# Fitting a helical minibinder to glutathione S-transferase

A protein surface that mixes nonpolar side chains with charged ones poses two problems at once. A binder has to cover the greasy part closely enough to exclude water, while leaving each nearby charge with either a partner or access to solvent. This site on glutathione S-transferase from Klebsiella pneumoniae was such a surface, built mostly from helices, and the binder was a 70-residue miniprotein with three helices of its own.

Nothing here was measured: all structures and outcomes were computed predictions.

Target sequence: LRLSDGSIMTETAAIALMILDQRPDLAPAPGTPQRPQFQRLLVWLVANVYPTFTYADYPERWAPAAAEQLVENCRQYRKNLYLWFEQQLAAGPWALGASVTLLDCYIAAMYRWGPRQAWFDDHAPKFAAIARAVCQRPELAAALRRNKLI

Starting binder sequence: GKPTKMELRNLRILWIMFAIAASSGNPELVRLAKQVTREVKRAIELVEPGAKDDEVKDILRFFKEHAANQ

Predicted complex (target, then binder):
């Protein structure tokens, strides 16, 4: 992602934090009990879930003698991570309660990554409900029109 | 080059975040949202021919479904 000063910005969580400078309402306010949980869960997703995809996508790079074992272990471990994450979610409608945050955007994207929708529907019902709700928000339809996505 | 699977996954997160964030109309957020959209279009063009991986096909389907639901 190229910034206005010409620099290149990487790391989706860093980009999320950058967005909050202009949209602080997309995270809990500083000083509220939910703010540390937002920060924790955002970092937790990228520090714990992301590596399971990195290692499983290129297993010969990481474990050339045991590539298939690495993939299977990553997939099993990822399911355990998502089960823990499900327990951290608020009752609803969003991950941290009444207001949507950028954490919900991660949930919506991950819902369609392995282990994918059927598994989430069966084992992580709050996660699945949040993902569907994000995708039904009118902002997504408006973004298509404003940016002329085809 | 052709984007990796992780780059495609990251594009989906970025697209969703900016779809919501740029709804305020903030000019810098809108500019960045348009940049993400251009990257999405380029990624589709590079990976859609011959895509066989189920996760890759699902990512492509996500972007097409949002384009088609106008």
């Amino acid at each position: 992602l190229r910034l206005s000063d010409g620099s290149i910005m990487t790391e989706t969580a860093a980009i999320a934090l950058m967005i909050l400078d202009q949209r602080p309402d997309l995270a809990p306010a500083p000083g509220t009990p939910q703010r540390p949980q937002f920060q924790r869960l955002l970092v937790w997703l990228v520090a714990n879930v992301y590596p399971t995809f990195t290692y499983a996508d290129y297993p010969e790079r990481w474990a050339p003698a045991a590539a298939e074992q690495l993939v299977e272990n990553c997939r099993q471990y990822r399911k355990n991570l998502y089960l823990w994450f499900e327990q951290q979610l608020a009752a609803g409608p969003w991950a941290l309660g009444a207001s949507v945050t950028l954490l919900d955007c991660y949930i919506a994207a991950m819902y369609r990554w392995g282990p994918r929708q059927a598994w989430f529907d069966d084992h992580a019902p709050k996660f699945a409900a949040i993902a569907r709700a994000v995708c039904q928000r009118p902002e997504l339809a408006a973004a298509l029109r404003r940016n002329k996505l085809i | 080059g052709k984007p990796t699977k992780m780059e495609l996954r990251n594009l989906r997160i970025l697209w969703i975040m900016f779809a919501i964030a740029a709804s305020s109309g903030n000019p810098e957020l809108v500019r960045l949202a348009k940049q993400v959209t251009r990257e999405v279009k380029r990624a589709i063009e590079l990976v859609e021919p011959g895509a066989k991986d189920d996760e890759v096909k699902d990512i492509l389907r996500f972007f097409k479904e949002h384009a088609a639901n106008q």

At the start, the binder's first helix supplied much of the interface, laying a run of hydrophobic side chains against the target, while the second and third helices added scattered contacts. Each mutant carried one replacement and was compared with the parent, meaning the best design up to that point.

## I13L

Changing Ile13 in the binder's first helix to leucine gave a predicted gain. The isoleucine had rested against the target's Tyr50, Tyr106, Ala109 and Trp113. Leucine kept Tyr106 and Ala109 but exchanged the others for Thr12 and Cys105. Some contacts elsewhere disappeared, including a salt bridge from binder Lys5 to target Asp57.

The two side chains are isomers, with leucine branching one carbon farther from the backbone, so the benefit probably came from shape. I13L was carried forward.

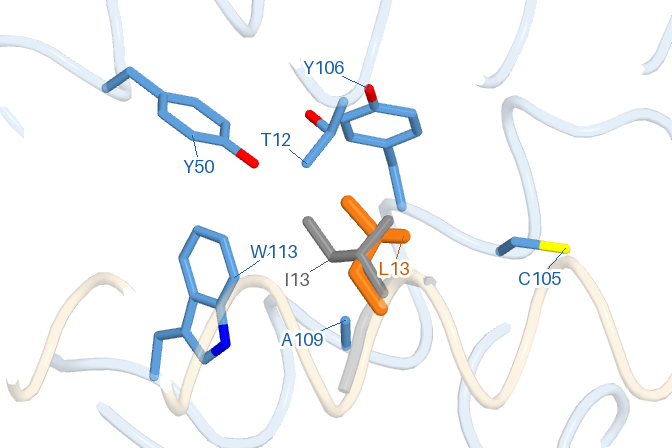
I13L, with the old side chain in gray, the new one in orange, and target residues Thr12, Tyr50, Cys105, Tyr106, Ala109 and Trp113 in blue. Only one of the repeated predictions is pictured each time, with dashes for its possible hydrogen bonds; the text goes by what most predictions agree on, which may be fewer bonds.

## K64M

Computed binding went down when methionine replaced Lys64 in the binder's third helix. Neither residue made lasting contact with the target, and the mutant even added contacts elsewhere, so the interface did not explain the loss. Lysine stayed.

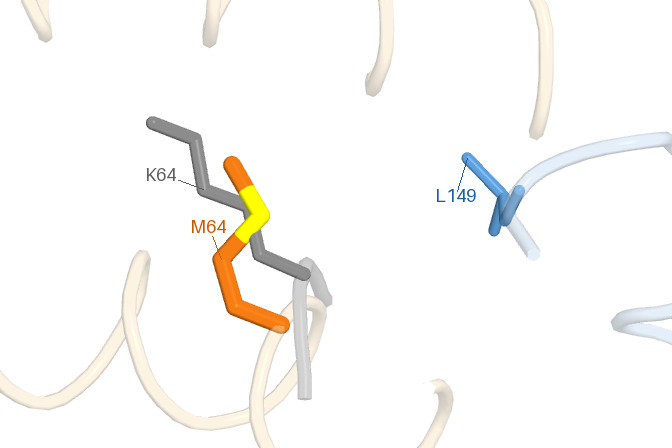
K64M, shown with the target's Leu149.

## I16W

The mutant with tryptophan in place of the binder's Ile16 was far inferior by the score. From the first helix, isoleucine had nestled against the target's Cys105, Ala108 and Ala109. Tryptophan kept the alanines, left Cys105 and spread to Arg112, Val134, Cys135 and Leu140, while binder Ala19 lost its own contact with Leu140.

Small target residues let a helix approach closely, and the bulky indole may have disturbed that fit despite reaching more of the surface. The parent kept Ile16.

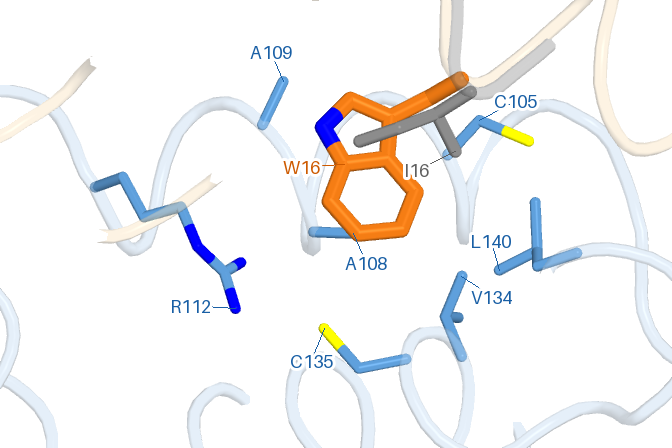
I16W among target residues Cys105, Ala108, Ala109, Arg112, Val134, Cys135 and Leu140.

## T37H

Histidine at Thr37, in the binder's second helix, left computed binding about level. Both side chains lay against the target's Asn147, suggesting that this polar contact could accept either a small hydroxyl-bearing residue or a ring. The replacement was not kept.

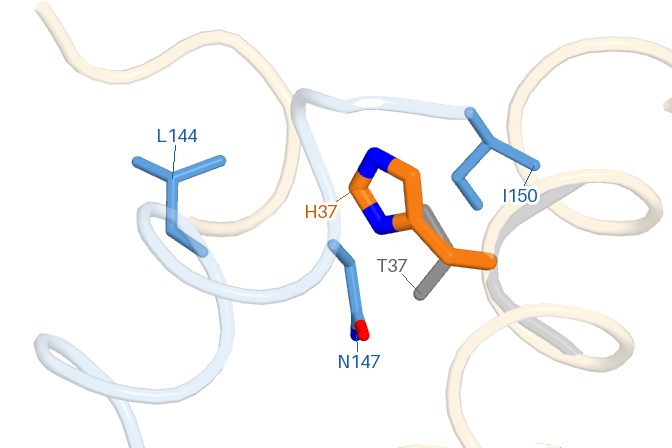
T37H near the target's Leu144, Asn147 and Ile150.

## M17F

Replacing Met17 in the binder's first helix with phenylalanine brought a large predicted loss. Methionine had occupied a nonpolar pocket formed by the target's Ala16, Leu102 and Cys105. Phenylalanine touched all of these, along with Thr12, Ile19 and Tyr106.

Methionine is slender and can bend to follow a cavity, whereas a phenyl ring is wide and rigid. The added contacts may therefore have reflected crowding, and Met17 remained.

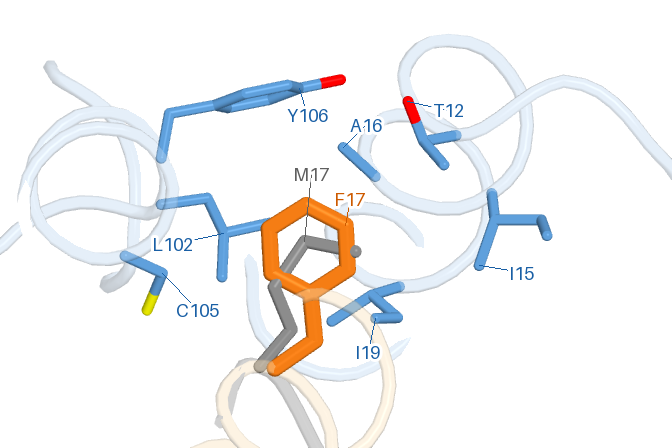
M17F with target residues including Thr12, Ala16, Ile19, Leu102, Cys105 and Tyr106.

## I20R

Arginine in place of Ile20, late in the binder's first helix, was expected to hurt. Isoleucine had lain against the target's Leu26 and Leu140. Arginine preserved the Leu26 contact and the backbone hydrogen bond to target Arg23, reached Val100 and formed a salt bridge with Glu139.

However, it let go of Leu140, as did the binder's Trp15 and Ala19. The new ion pair apparently could not repay the loss of hydrophobic packing around that leucine, and isoleucine was retained.

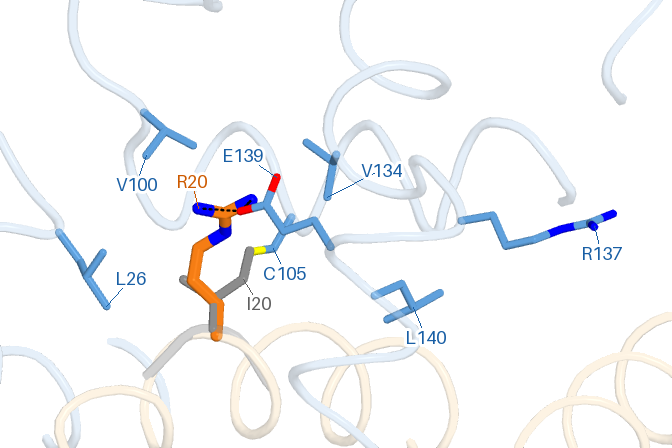
I20R with target residues including Leu26, Val100, Glu139 and Leu140.

## M17W

With tryptophan replacing the binder's Met17, computed binding went down sharply. The indole retained methionine's target partners, added Thr12, Ile15, Ile19 and Tyr106, and donated a hydrogen bond to the backbone of Leu102. Meanwhile, binder Leu13 came away from target Thr12 and Cys105, and binder Asn10 also lost its packing against Thr12.

Both aromatic replacements had now fared much worse than methionine, consistent with a pocket suited to a narrow, flexible chain. The parent was unchanged.

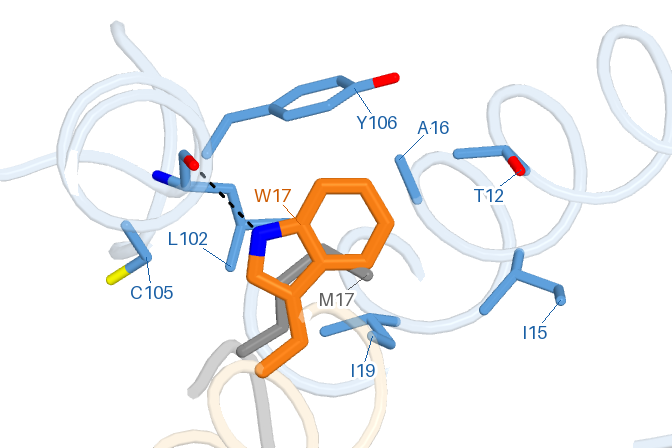
M17W amid the target's Thr12, Ile15, Ala16, Ile19, Leu102, Cys105 and Tyr106.

## L13Y

A large predicted loss followed the replacement of binder Leu13 with tyrosine. The ring met the same target residues as leucine had: Thr12, Cys105, Tyr106 and Ala109. Elsewhere, binder Met6 parted from target Trp113, and binder Arg61 came close to the like-charged Arg116 of the target.

Accommodating a rigid ring and its hydroxyl may have shifted the binder unfavorably, although the direct contacts revealed little. Leucine held its place.

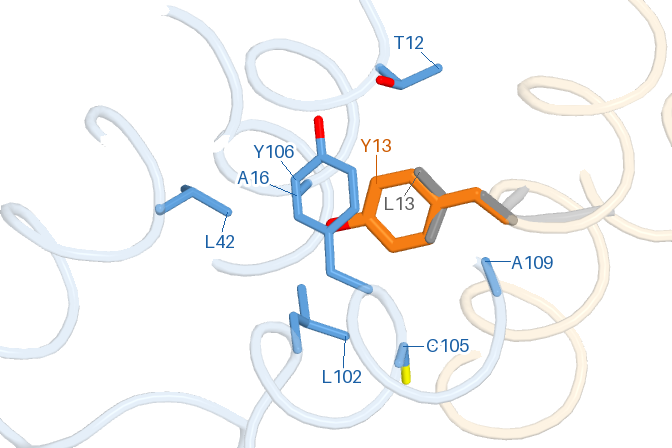
L13Y with target residues including Thr12, Cys105, Tyr106 and Ala109.

## E55S

Shortening Glu55 in the binder's third helix to serine made the mutant inferior by the score. Glutamate had only brushed the target's Arg112, Trp113, Gly114 and Arg116. Serine had no persistent partner, and the salt bridge between binder Asp58 and target Arg112 disappeared.

Charges attract without touching, so a carboxylate near these arginines may have contributed more than its faint contacts suggested. The replacement was dropped.

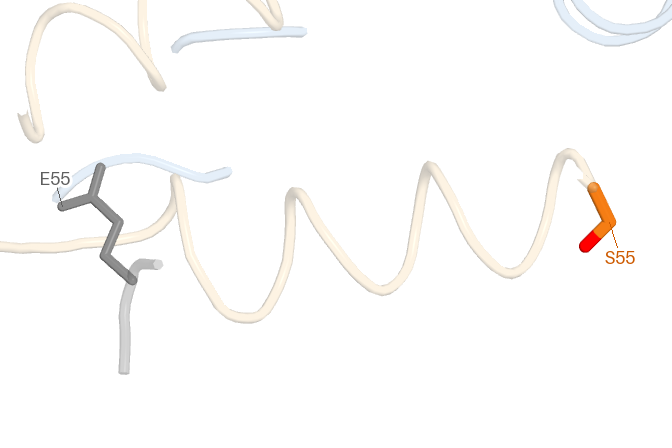
E55S, with the old binder overlaid on the new pose and no target residue near enough to draw.

## E55L

Leucine at the same binder position was also expected to hurt. It made no stable contact with the stretch of target that glutamate had skirted, although binder Asp58 kept its salt bridge this time.

A small polar residue and a larger nonpolar one had both fallen short, which pointed to the missing negative charge as the likely common cause. Glu55 stayed.

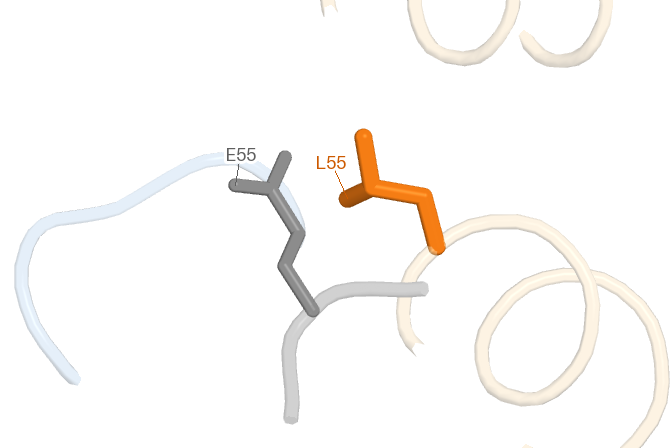
E55L, with the old binder superimposed on the new pose and no target residue within drawing range.

## L13W

Computed binding went down with tryptophan in place of the binder's Leu13. The indole kept target Thr12, Tyr106 and Ala109, but traded Cys105 for Ala13. As in the tyrosine mutant, binder Met6 lost touch with target Trp113.

Tryptophan is larger than tyrosine yet cost less, so size alone could not account for the order. The position seemed to prefer leucine's compact aliphatic shape to either ring, and the parent kept it.

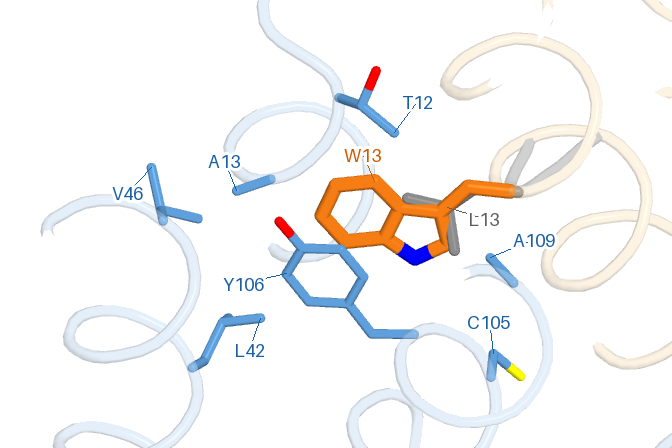
L13W with target residues including Thr12, Ala13, Cys105, Tyr106 and Ala109.

## R9V

Exchanging Arg9 in the binder's first helix for valine produced a predicted loss. Arginine had done two jobs, lying against the target's Phe53 and Trp113 while pairing its charge with Asp57. Valine retained only Trp113.

A short hydrocarbon evidently lacked the reach and charge to serve both the aromatic patch and the acid beside it. Arg9 was retained.

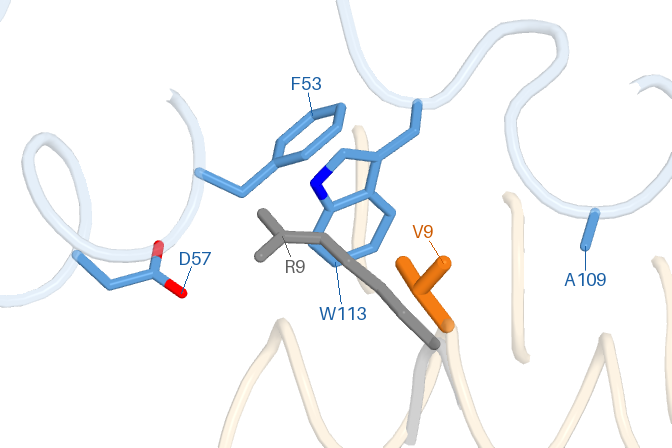
R9V beside the target's Phe53, Asp57, Ala109 and Trp113.

## R12S

The mutant with serine replacing the binder's Arg12 was superior by the score. This first-helix arginine had pressed against the target's Arg112, putting positive charges side by side. Serine removed that pairing and formed a hydrogen bond with target Trp113.

Binder Glu55 also settled against Trp113 and hydrogen-bonded to the backbone of target Gly114, although binder Asp58 lost its salt bridge to Arg112. Relief of repulsion and the new hydrogen bonds plausibly both contributed. R12S joined I13L in the parent.

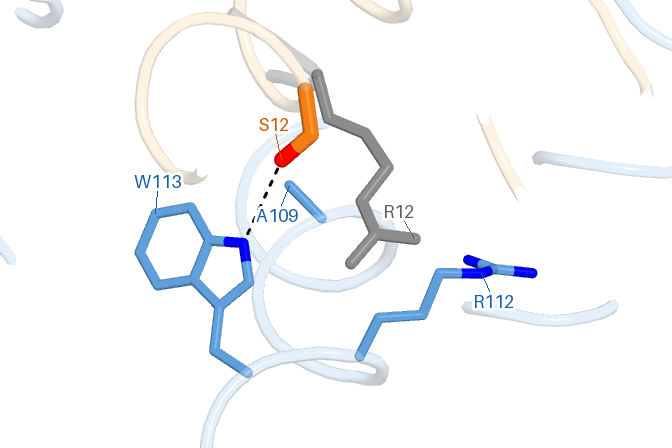
R12S next to target residues Ala109, Arg112 and Trp113.

## A33K

Computed binding went up when Ala33 in the binder's second helix became lysine. Alanine had no regular contact with the target, and lysine only grazed Glu139. Elsewhere, binder Trp15 regained the contact with target Leu140 that it had lost with R12S, while binder Ala21 and His66 gave up contacts with target Ile19 and Leu144, respectively.

A loose attraction to the glutamate may have helped, but so faint a contact left the reason uncertain. A33K was carried forward.

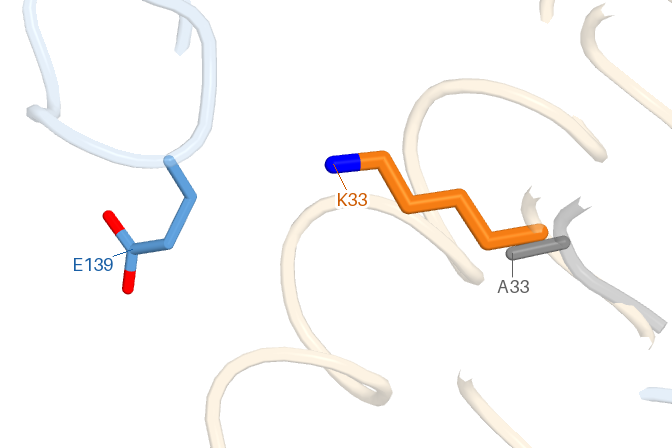
A33K and the target's Glu139.

## D54E

Lengthening Asp54 in the binder's third helix to glutamate made no clear difference by the score. Aspartate had formed a salt bridge with the target's Arg116, whereas glutamate made only fleeting contact with it. Keeping a negative charge nearby may have mattered more than the exact geometry of the pair. Aspartate remained.

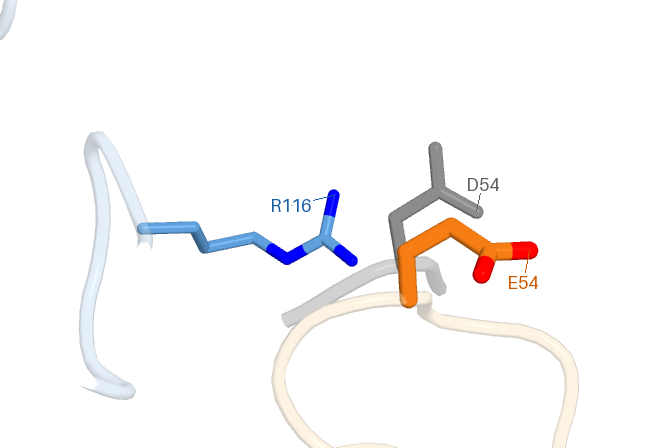
D54E alongside the target's Arg116.

## L32K

Lysine in place of Leu32, in the binder's second helix, was expected neither to help nor to hurt. In the parent, leucine only skimmed the target's Leu1 and Met18, and lysine found no consistent partner. There was apparently little packing to lose, and the replacement was not adopted.

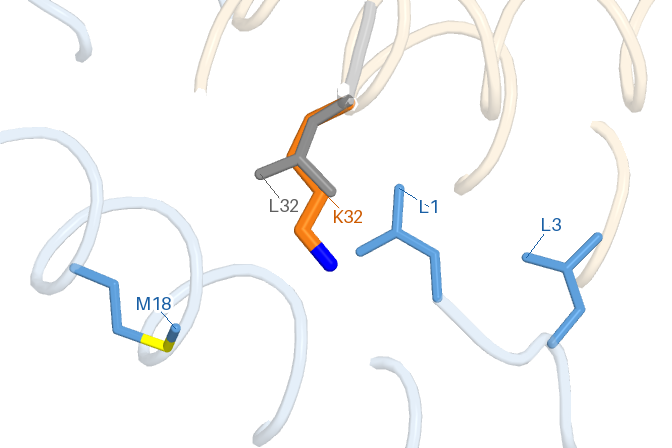
L32K with target residues Leu1, Leu3 and Met18.

## S23Y

Computed binding held about steady when tyrosine replaced Ser23 near the end of the binder's first helix. Tyrosine kept serine's contact with target Glu139 and extended to Pro138, and binder Ile20 also came against Glu139. This spot seemed open enough to admit a ring without rewarding it. Serine stayed.

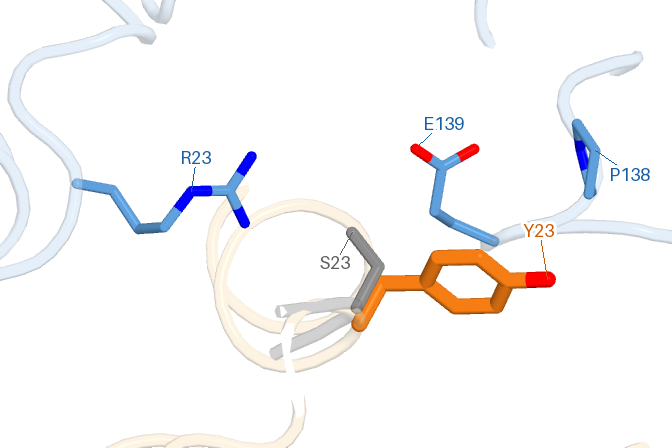
S23Y near the target's Arg23, Pro138 and Glu139.

## N26D

Converting Asn26, in the loop after the binder's first helix, to aspartate gave neither a predicted gain nor a loss. Asparagine's hydrogen bond to target Gln22 dwindled to a marginal contact. Water competes well for exposed hydrogen bonds, which may be why this one was dispensable. The parent kept Asn26.

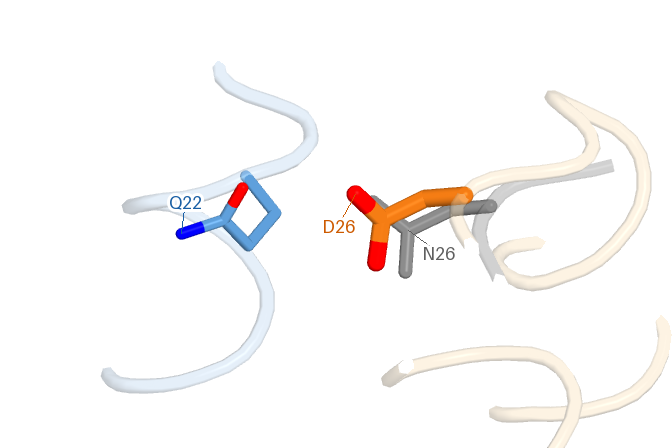
N26D beside the target's Gln22.

## The design with I13L, R12S and A33K

The best design of the series combined I13L, R12S and A33K. It was far superior to the starting binder by the score, and its interface was predicted with confidence.

Final binder sequence: GKPTKMELRNLSLLWIMFAIAASSGNPELVRLKKQVTREVKRAIELVEPGAKDDEVKDILRFFKEHAANQ

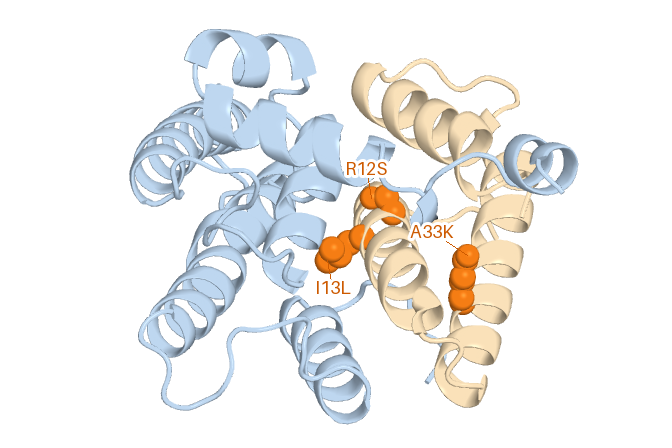
The whole final complex, with the target in pale blue, the binder in pale orange and the side chains changed by I13L, R12S and A33K as orange spheres.

## What the target wanted from a binder

The predictions favored a first helix with closely fitted, nonaromatic hydrophobic side chains at four positions. Binder Leu13 lay against target Cys105, Tyr106 and Ala109, Ile16 covered target Ala108 and Ala109, Met17 fitted between target Ala16 and Leu102, and Ile20 spanned target Leu26 and Leu140.

Around that core, the preferred charge depended on the neighbors. Binder position 9 favored a long, positive side chain that could reach target Asp57, while position 12 favored small, neutral serine beside target Arg112 and Trp113. In the third helix, glutamate was preferred at position 55, and either acid served at 54 near target Arg116. Lysine was favored over alanine at binder position 33 and over methionine at 64, for less evident reasons. Positions 23, 26, 32 and 37 each tolerated the one replacement tried.

The changes to avoid, according to the predictions, were aromatic rings at binder positions 13, 16 and 17, arginine at 12 or 20, and removal of the charge at 9, 55 or 64. Touching more of the target did not by itself raise computed binding, which was better served by side chains that matched the local shape and charge.